User: The target is a nuclear transport factor 2 family protein from Acetobacteraceae: MDFAARKQLDPARRLQMLEDAEEIRWMKAYYAQVCDDKFTKDHVARPQEEIDAAVRPMVERVFAEDAVWGGSPNGEPPIQGREAIFQRLRISTWTFAMHYYVNPVIEVDGDRAHARWMLWEPCTAVDTNTAMWMSAVSEDDYIRTPAGWRLKNYVVHYKFLTPFDRPWTHR

The starting nanobody, numbered sequentially along its chain, is: EVQLVESGGGLVQTGDSLRLSCAASGSTSYIFSMAWFRQAPGKQRELVARVIGGEFPYYADFAKVRFTISRDTAKQTVYLQMSSLRPEDTAVYYCAVVRYSQLYWGQGTQVTVSS

Folding the sequences together gives this model.
Amino acid sequence: MDFAARKQLDPARRLQMLEDAEEIRWMKAYYAQVCDDKFTKDHVARPQEEIDAAVRPMVERVFAEDAVWGGSPNGEPPIQGREAIFQRLRISTWTFAMHYYVNPVIEVDGDRAHARWMLWEPCTAVDTNTAMWMSAVSEDDYIRTPAGWRLKNYVVHYKFLTPFDRPWTHR
Amino acid sequence: EVQLVESGGGLVQTGDSLRLSCAASGSTSYIFSMAWFRQAPGKQRELVARVIGGEFPYYADFAKVRFTISRDTAKQTVYLQMSSLRPEDTAVYYCAVVRYSQLYWGQGTQVTVSS
């Protein structure tokens, strides 16, 4: 629905759509913050107990019970279910990472929503301890539950994943 | 635990080709990347090539024209196809695997390139 058409909607419905988009933006930011906070300022992983204490509440708040997580570049199949997602996300494949989800397009349709995010992610490779970077698109599906919005399907489409000093044109 | 076994090294002449293999066994779920490193006598170990998943290869400058890395995800095996070999490629070649955030090494396989 374009913005001109939105102006014709009942004010309460317009307010709900704005609040829905804000909750979805907050959920994505929360996911990114918890993932990034796995690492100290010295670019080493925090103790597993601290990681688990942050990741489990985030997984419970952000993901639907039967959610699918397809965020790994390593070719592994998508992961289904909150507990499996927790077990995946409590472990990092980098020694440092920052998730910049930017330029969202969020479309709310009743009790469902879709969001497309651009991802920019500096990170450190384990094997060489060297800077890497990636660009990707996140395609997310959301569902409204009695307890709030939940991420139902998370899929990442990588544009590139290269060492920082060998950018995307240097393969 | 992940166990890595390299094979395919040997003595060859300048201009020859070799194909190195590294099979991963044991706990092979969630292997993030597989790589080849090499170490010549008196030198530090250096990355030759890495593949993340099956689709994101990276090569050191000396390797990117002459060497090809590939991964067979069903066999959890990484290959290094080396062509136009030169005496300066003489080294022990090591397989490396990142599983989650842990790095595992193979025992190495010797490649010797004679004039």

Expert: All structures and binding outcomes here are computer predictions, not measurements.

User: Does the nanobody mutant F32→N/I52→M retain, exceed or fall short of the starting design's binding?

Expert: It is predicted to fall short. The substitutions put a small polar amide in place of a CDR1 aromatic ring and a flexible chain in place of a branched one in CDR2. Neither design settles into a reliable pose, so contacts cannot explain the drop.

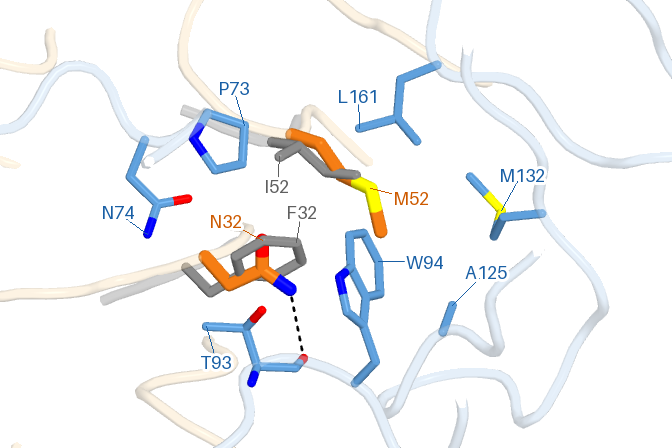
F32→N/I52→M near target T93, W94 and L161, with old side chains gray, new ones orange and target residues blue. Dashes in these pictures mark polar contacts in a single prediction; the discussion ignores those that don't recur across predictions.

User: With F32→N alone, is binding increased, decreased or unchanged?

Expert: Decreased, in the prediction. There is still no dependable pose to interpret, but this substitution is unfavorable even without its partner.

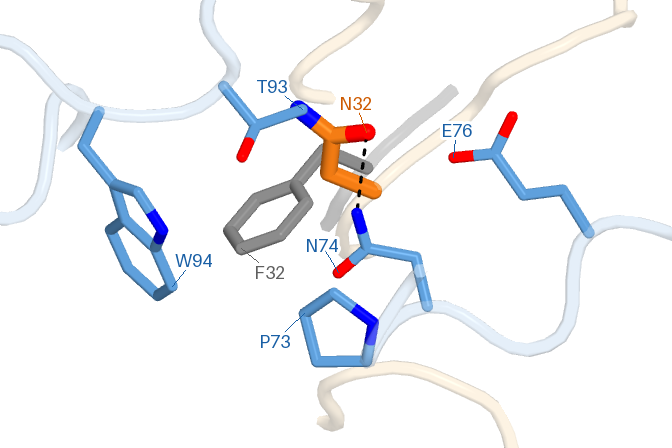
F32→N near target P73, T93 and W94.

User: Is F32→N/G53→L deleterious?

Expert: Yes, it is predicted to be. Adding a hydrophobic side chain in CDR2 leaves the placement uncertain. Since N32 is already unfavorable, this says little about leucine itself.

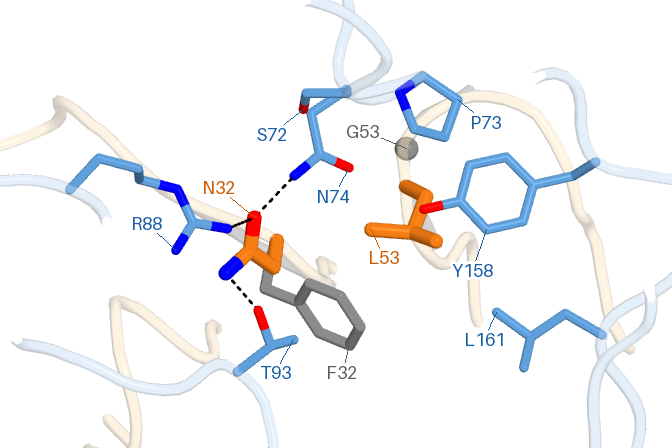
F32→N/G53→L near target P73, T93, Y158 and L161.

User: How does Y100→G compare with the starting design?

Expert: Its predicted binding exceeds it, making this mutant the current lead. A credible pose emerges, with G100 in CDR3 just brushing the target's I91, S92 and T93 loop. Tyrosine may be too bulky there, or glycine may let CDR3 bend into a better shape.

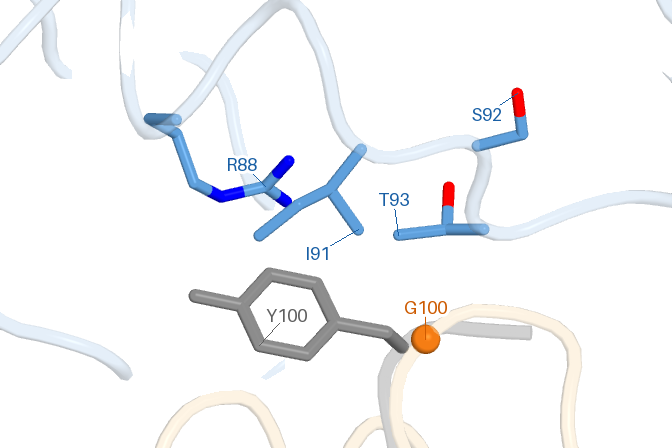
Y100→G near target I91, S92 and T93.

User: How would you classify the effect of F56→M?

Expert: Predicted binding decreases. In the current lead, F56 in CDR2 rests against Y158 and L161 on a target strand, and with methionine the pose becomes uncertain. A rigid ring may steady this hydrophobic contact better in the present setting.

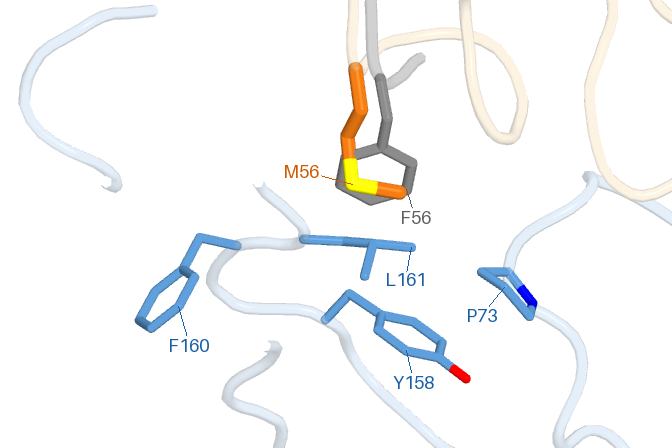
F56→M near target Y158, F160 and L161.

User: Is F32→N deleterious now that G100 is in place?

Expert: Yes, the prediction is again unfavorable. F32 lies against target P73, T93 and W94, and the mutant has no clear pose. Asparagine probably offers too little surface to replace a ring among these residues.

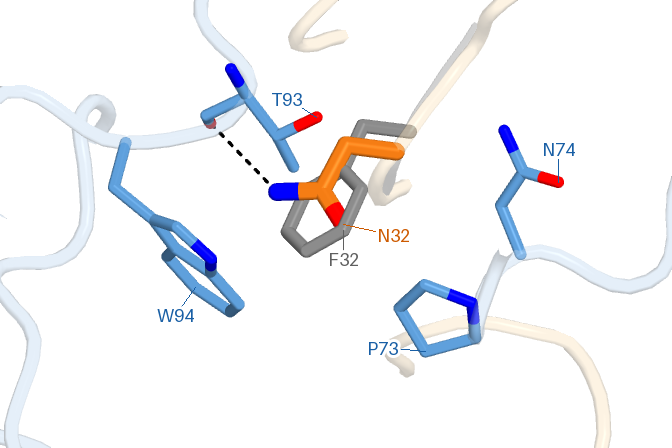
F32→N near target P73, N74, T93 and W94.

User: Does F56→M/P57→A match the current lead?

Expert: It is predicted to fall short, though it has a defined pose. M56 keeps target L161 but trades Y158 for P73, and binder position 57 makes no lasting contact as either residue. Binder Y58 leaves target R166, touching T162 and hydrogen bonding to the L161 backbone instead. These new contacts apparently do not repay the losses.

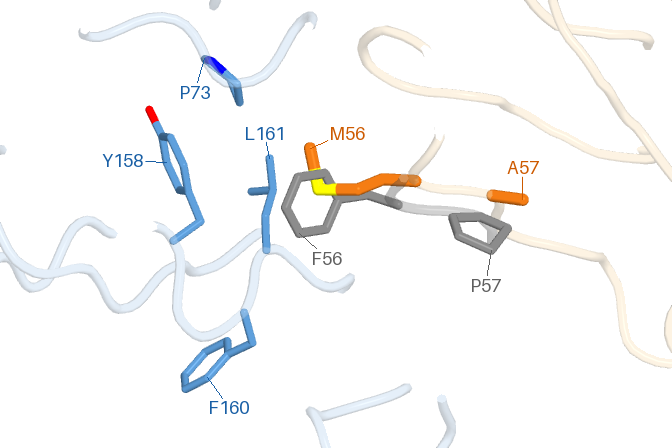
F56→M/P57→A near target P73, Y158 and L161.

User: What effect does I52→M/G53→L/Y58→E have?

Expert: Predicted binding increases, and this CDR2 mutant becomes the current lead. I52 touches target P73 and L161, whereas M52 reaches W94, M132 and L161. G53 only skims the target's P73 to G75 loop, whereas L53 packs against P73, Y158 and L161. E58 keeps tyrosine's contact with target P163 and turns packing on R166 into a salt bridge. Binder F32 also shifts from target W94 to R88.

Fuller hydrophobic packing and charge pairing are both plausible reasons, but no one substitution can be credited.

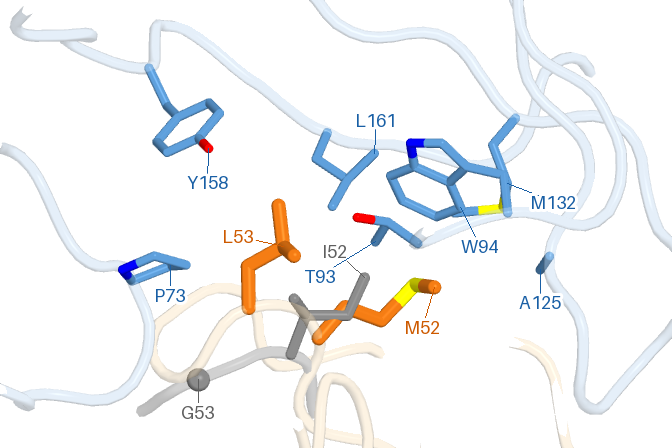
I52→M and G53→L near target W94, M132, Y158 and L161.

User: Is S101→L/L103→V deleterious?

Expert: No, it is predicted to be about neutral, so the current lead stays. In CDR3, S101 makes a backbone hydrogen bond to target S92, which L101 exchanges for packing against S92 and T95. V103 keeps leucine's contact with target D127 and adds V126, while framework K64 gains a hydrogen bond to the target's R171 backbone. Gains and losses seem to cancel.

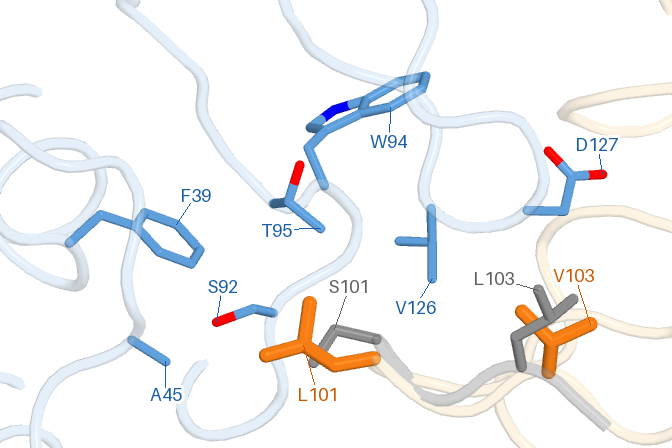
S101→L/L103→V near target S92, T95, V126 and D127.

User: Does L103→V alone retain the current lead's binding?

Expert: It falls short in the prediction. Valine again touches target V126 as well as D127, and binder S101 gains a hydrogen bond to the target's W94 backbone, so the contacts do not explain the decline. The comparison suggests that L101 offsets a cost of valine in the double mutant.

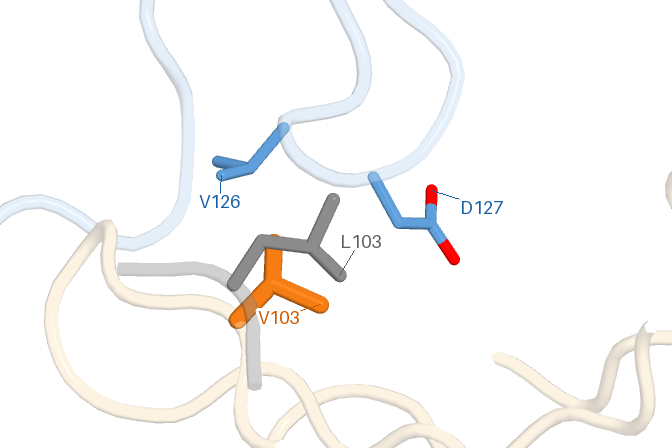
L103→V near target V126 and D127.

User: Does G100→H/Q102→W increase binding, decrease it or leave it unchanged?

Expert: Predicted binding decreases sharply. G100 grazes the target's I91 to T93 loop and Q102 grazes V126, but with rings at both CDR3 positions no reliable pose remains. Crowding would fit the earlier benefit of removing Y100, though either substitution could be responsible. A light contact need not mean spare room.

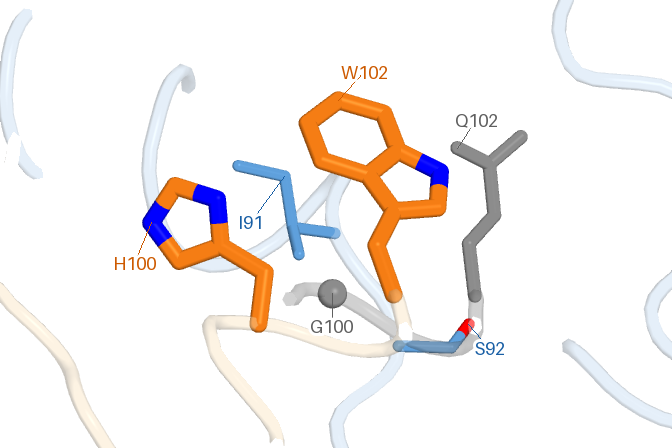
G100→H/Q102→W near target I91 and S92.

User: Is F56→M/S101→L deleterious?

Expert: Yes, strongly so in the prediction. In the current lead, F56 covers target Y158, F160 and L161, and S101 bonds to the S92 backbone. The mutant cannot be placed with confidence, perhaps because two separate footholds are disturbed at once.

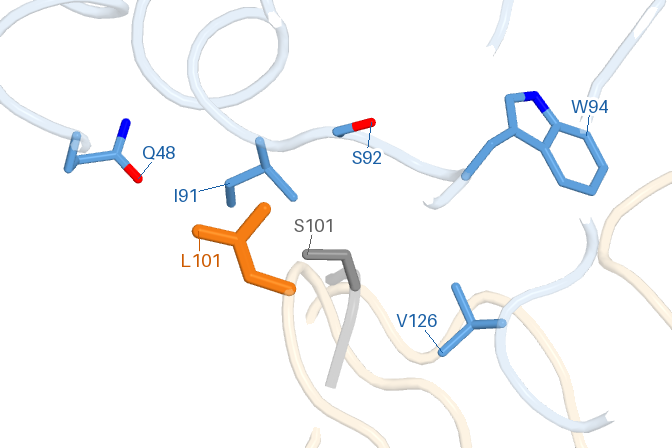
S101→L near target I91, S92 and W94, with the mutant laid onto the earlier design's pose.

User: Where does F32→N/F56→M/L103→V stand against the current lead?

Expert: It is predicted to fall far short, with no trustworthy pose. It alters F32 against target R88, I91 and T93, F56 against the Y158 to L161 strand, and L103 against D127. Each substitution is unfavorable alone in an earlier lead or this one, and their costs may accumulate.

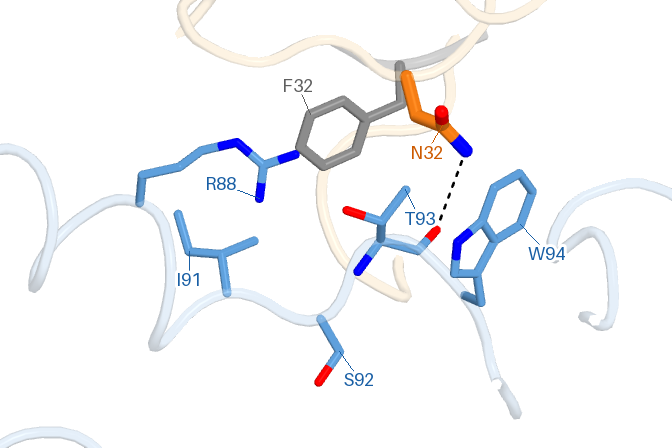
F32→N near target R88, I91 and T93.

User: How would you classify P57→A/Y59→Q?

Expert: As an increase in predicted binding, making it the current lead. The contacts do not explain why: neither new CDR2 residue touches the target steadily, and the hydrogen bond from Y59's backbone to target R166 is lost. Releasing proline's constraint might help the loop settle, but the two effects are not separated.

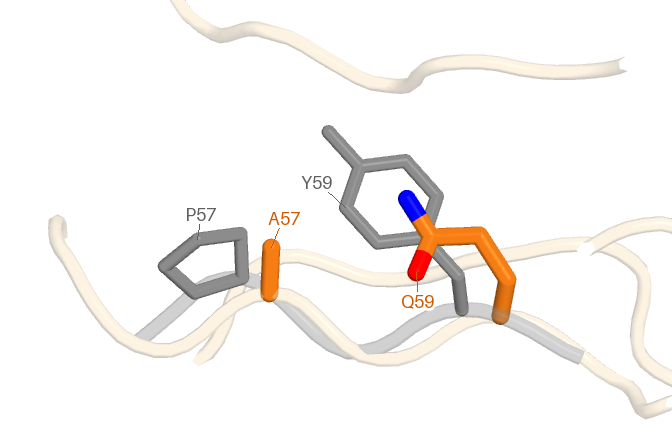
P57→A/Y59→Q, with no target residue close enough to be drawn.

User: Is L53→F deleterious?

Expert: No, it is predicted to be roughly neutral and is not carried forward. L53 sits against target W94, Y158 and L161. Phenylalanine keeps these and adds P73 and T93, while binder S101 gains packing on target S92. Leucine seems to cover the useful hydrophobic surface already.

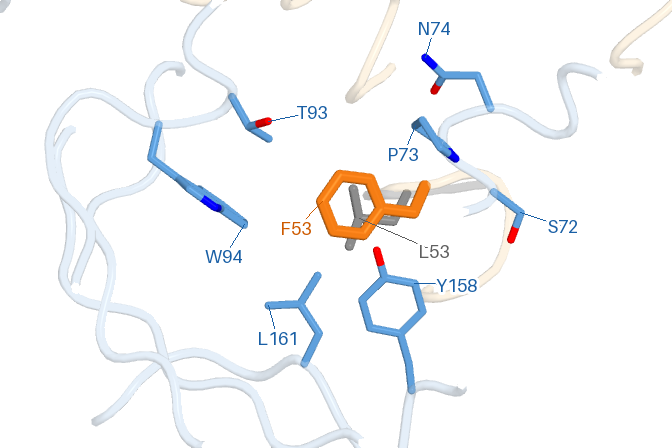
L53→F near target P73, T93, W94, Y158 and L161.

User: Does R50→K/G54→K hold on to the current lead's binding?

Expert: Its predicted binding falls far short, and the pose becomes unreliable. R50 in CDR2 forms a salt bridge with target D127, hydrogen bonds to T128 and leans on M132. Lysine keeps the charge but lacks arginine's broad, branched hydrogen-bonding head. G54 only brushes target P73 and N74, where a long side chain may not fit. Either change could account for the loss.

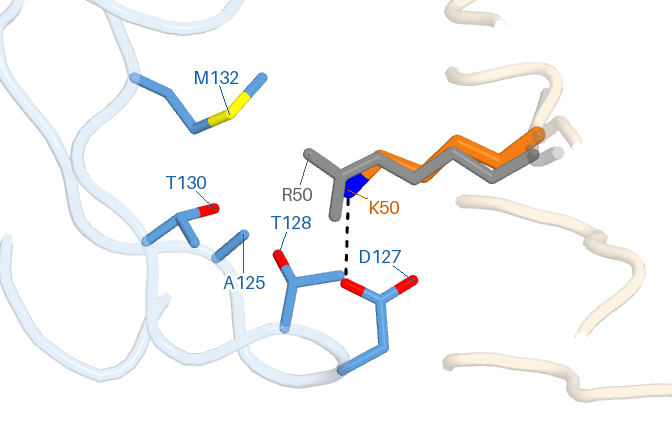
R50→K near target D127, T128 and M132.

User: What is the effect of F32→H/F56→M?

Expert: Predicted binding increases, and this mutant becomes the current lead. F32 packs against target N74, R88 and T93, while H32 keeps only T93 and hydrogen bonds to its backbone. Unlike asparagine, histidine offers polarity while remaining a ring. M56 preserves the contacts with target Y158, F160 and L161, and binder E55 gains a hydrogen bond to target S72 and packing on N74 and G75.

Every earlier mutant with M56 fares worse, so methionine may depend on H32 or the remodeled CDR2, or may simply be tolerated here.

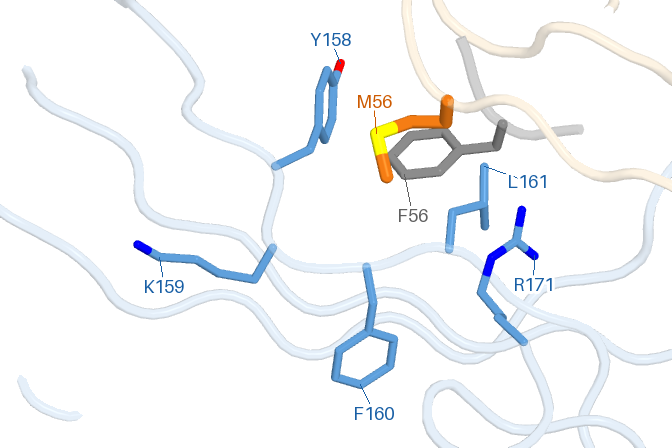
F56→M near target Y158, F160 and L161.

User: Is Y30→R/L53→N/G100→R deleterious?

Expert: Yes, severely in the prediction, leaving no convincing pose. Y30 in CDR1 rests on target Q87, R88 and I91, so arginine would bring like charge near R88. N53 puts a polar group where leucine meets target W94, Y158 and L161. R100 adds bulk where glycine skims the target's I91 to T93 loop and V126. All are plausible costs, but none is isolated.

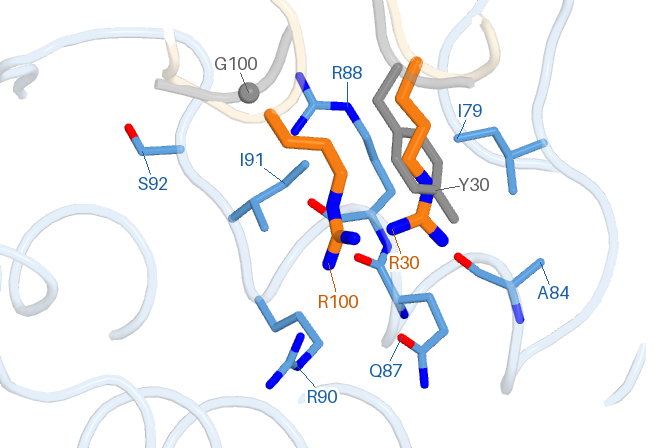
Y30→R and G100→R near target Q87, R88 and I91, with the mutant laid onto the earlier design's pose.

User: Which design is best overall, and what does this target want from a binder?

Expert: The best carries F32→H/I52→M/G53→L/F56→M/P57→A/Y58→E/Y59→Q/Y100→G. Its predicted binding is far better than the starting design's, with moderate confidence in the interface.

Its sequence is: EVQLVESGGGLVQTGDSLRLSCAASGSTSYIHSMAWFRQAPGKQRELVARVMLGEMAEQADFAKVRFTISRDTAKQTVYLQMSSLRPEDTAVYYCAVVRGSQLYWGQGTQVTVSS

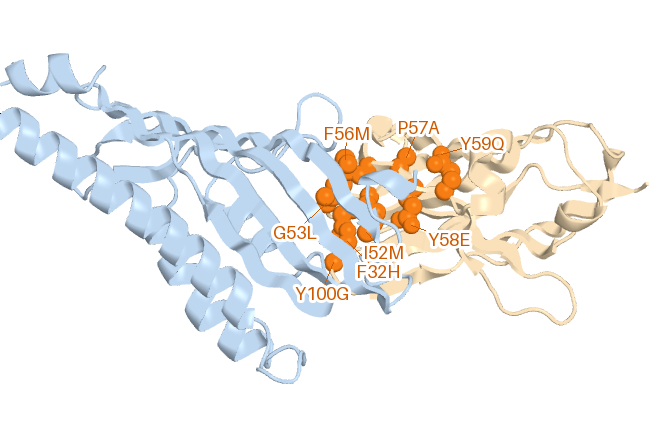
The whole final complex, with the target pale blue, the binder pale orange and side chains that differ from the start as orange spheres.

The predictions favor hydrophobic side chains at binder positions 52, 53 and 56, covering target W94, Y158, F160 and L161. Leucine and phenylalanine serve about equally at 53, while methionine at 56 succeeds only in the final combination. They also favor rings in CDR1: tyrosine at 30 against target Q87, R88 and I91, and histidine or phenylalanine at 32 against T93.

Polar contacts surround this core. Binder R50 pairs with target D127 and T128, in a loop also touched by binder F37, L47, V98 and L103. Binder E55 bonds to target S72, and S101 to the S92 backbone. In the final model, target R166 forms its salt bridge with framework D61 rather than E58 and bonds to the backbone of binder Q59, while the backbone of binder A57 bonds to target R171.

The predictions favor keeping glycine at 100 and avoiding asparagine at 32 or a lone valine substitution at 103. With less certainty, because the changes come in groups, they disfavor bulk at 100 and 102, lysines at 50 and 54, arginine at 30 and a polar side chain at 53.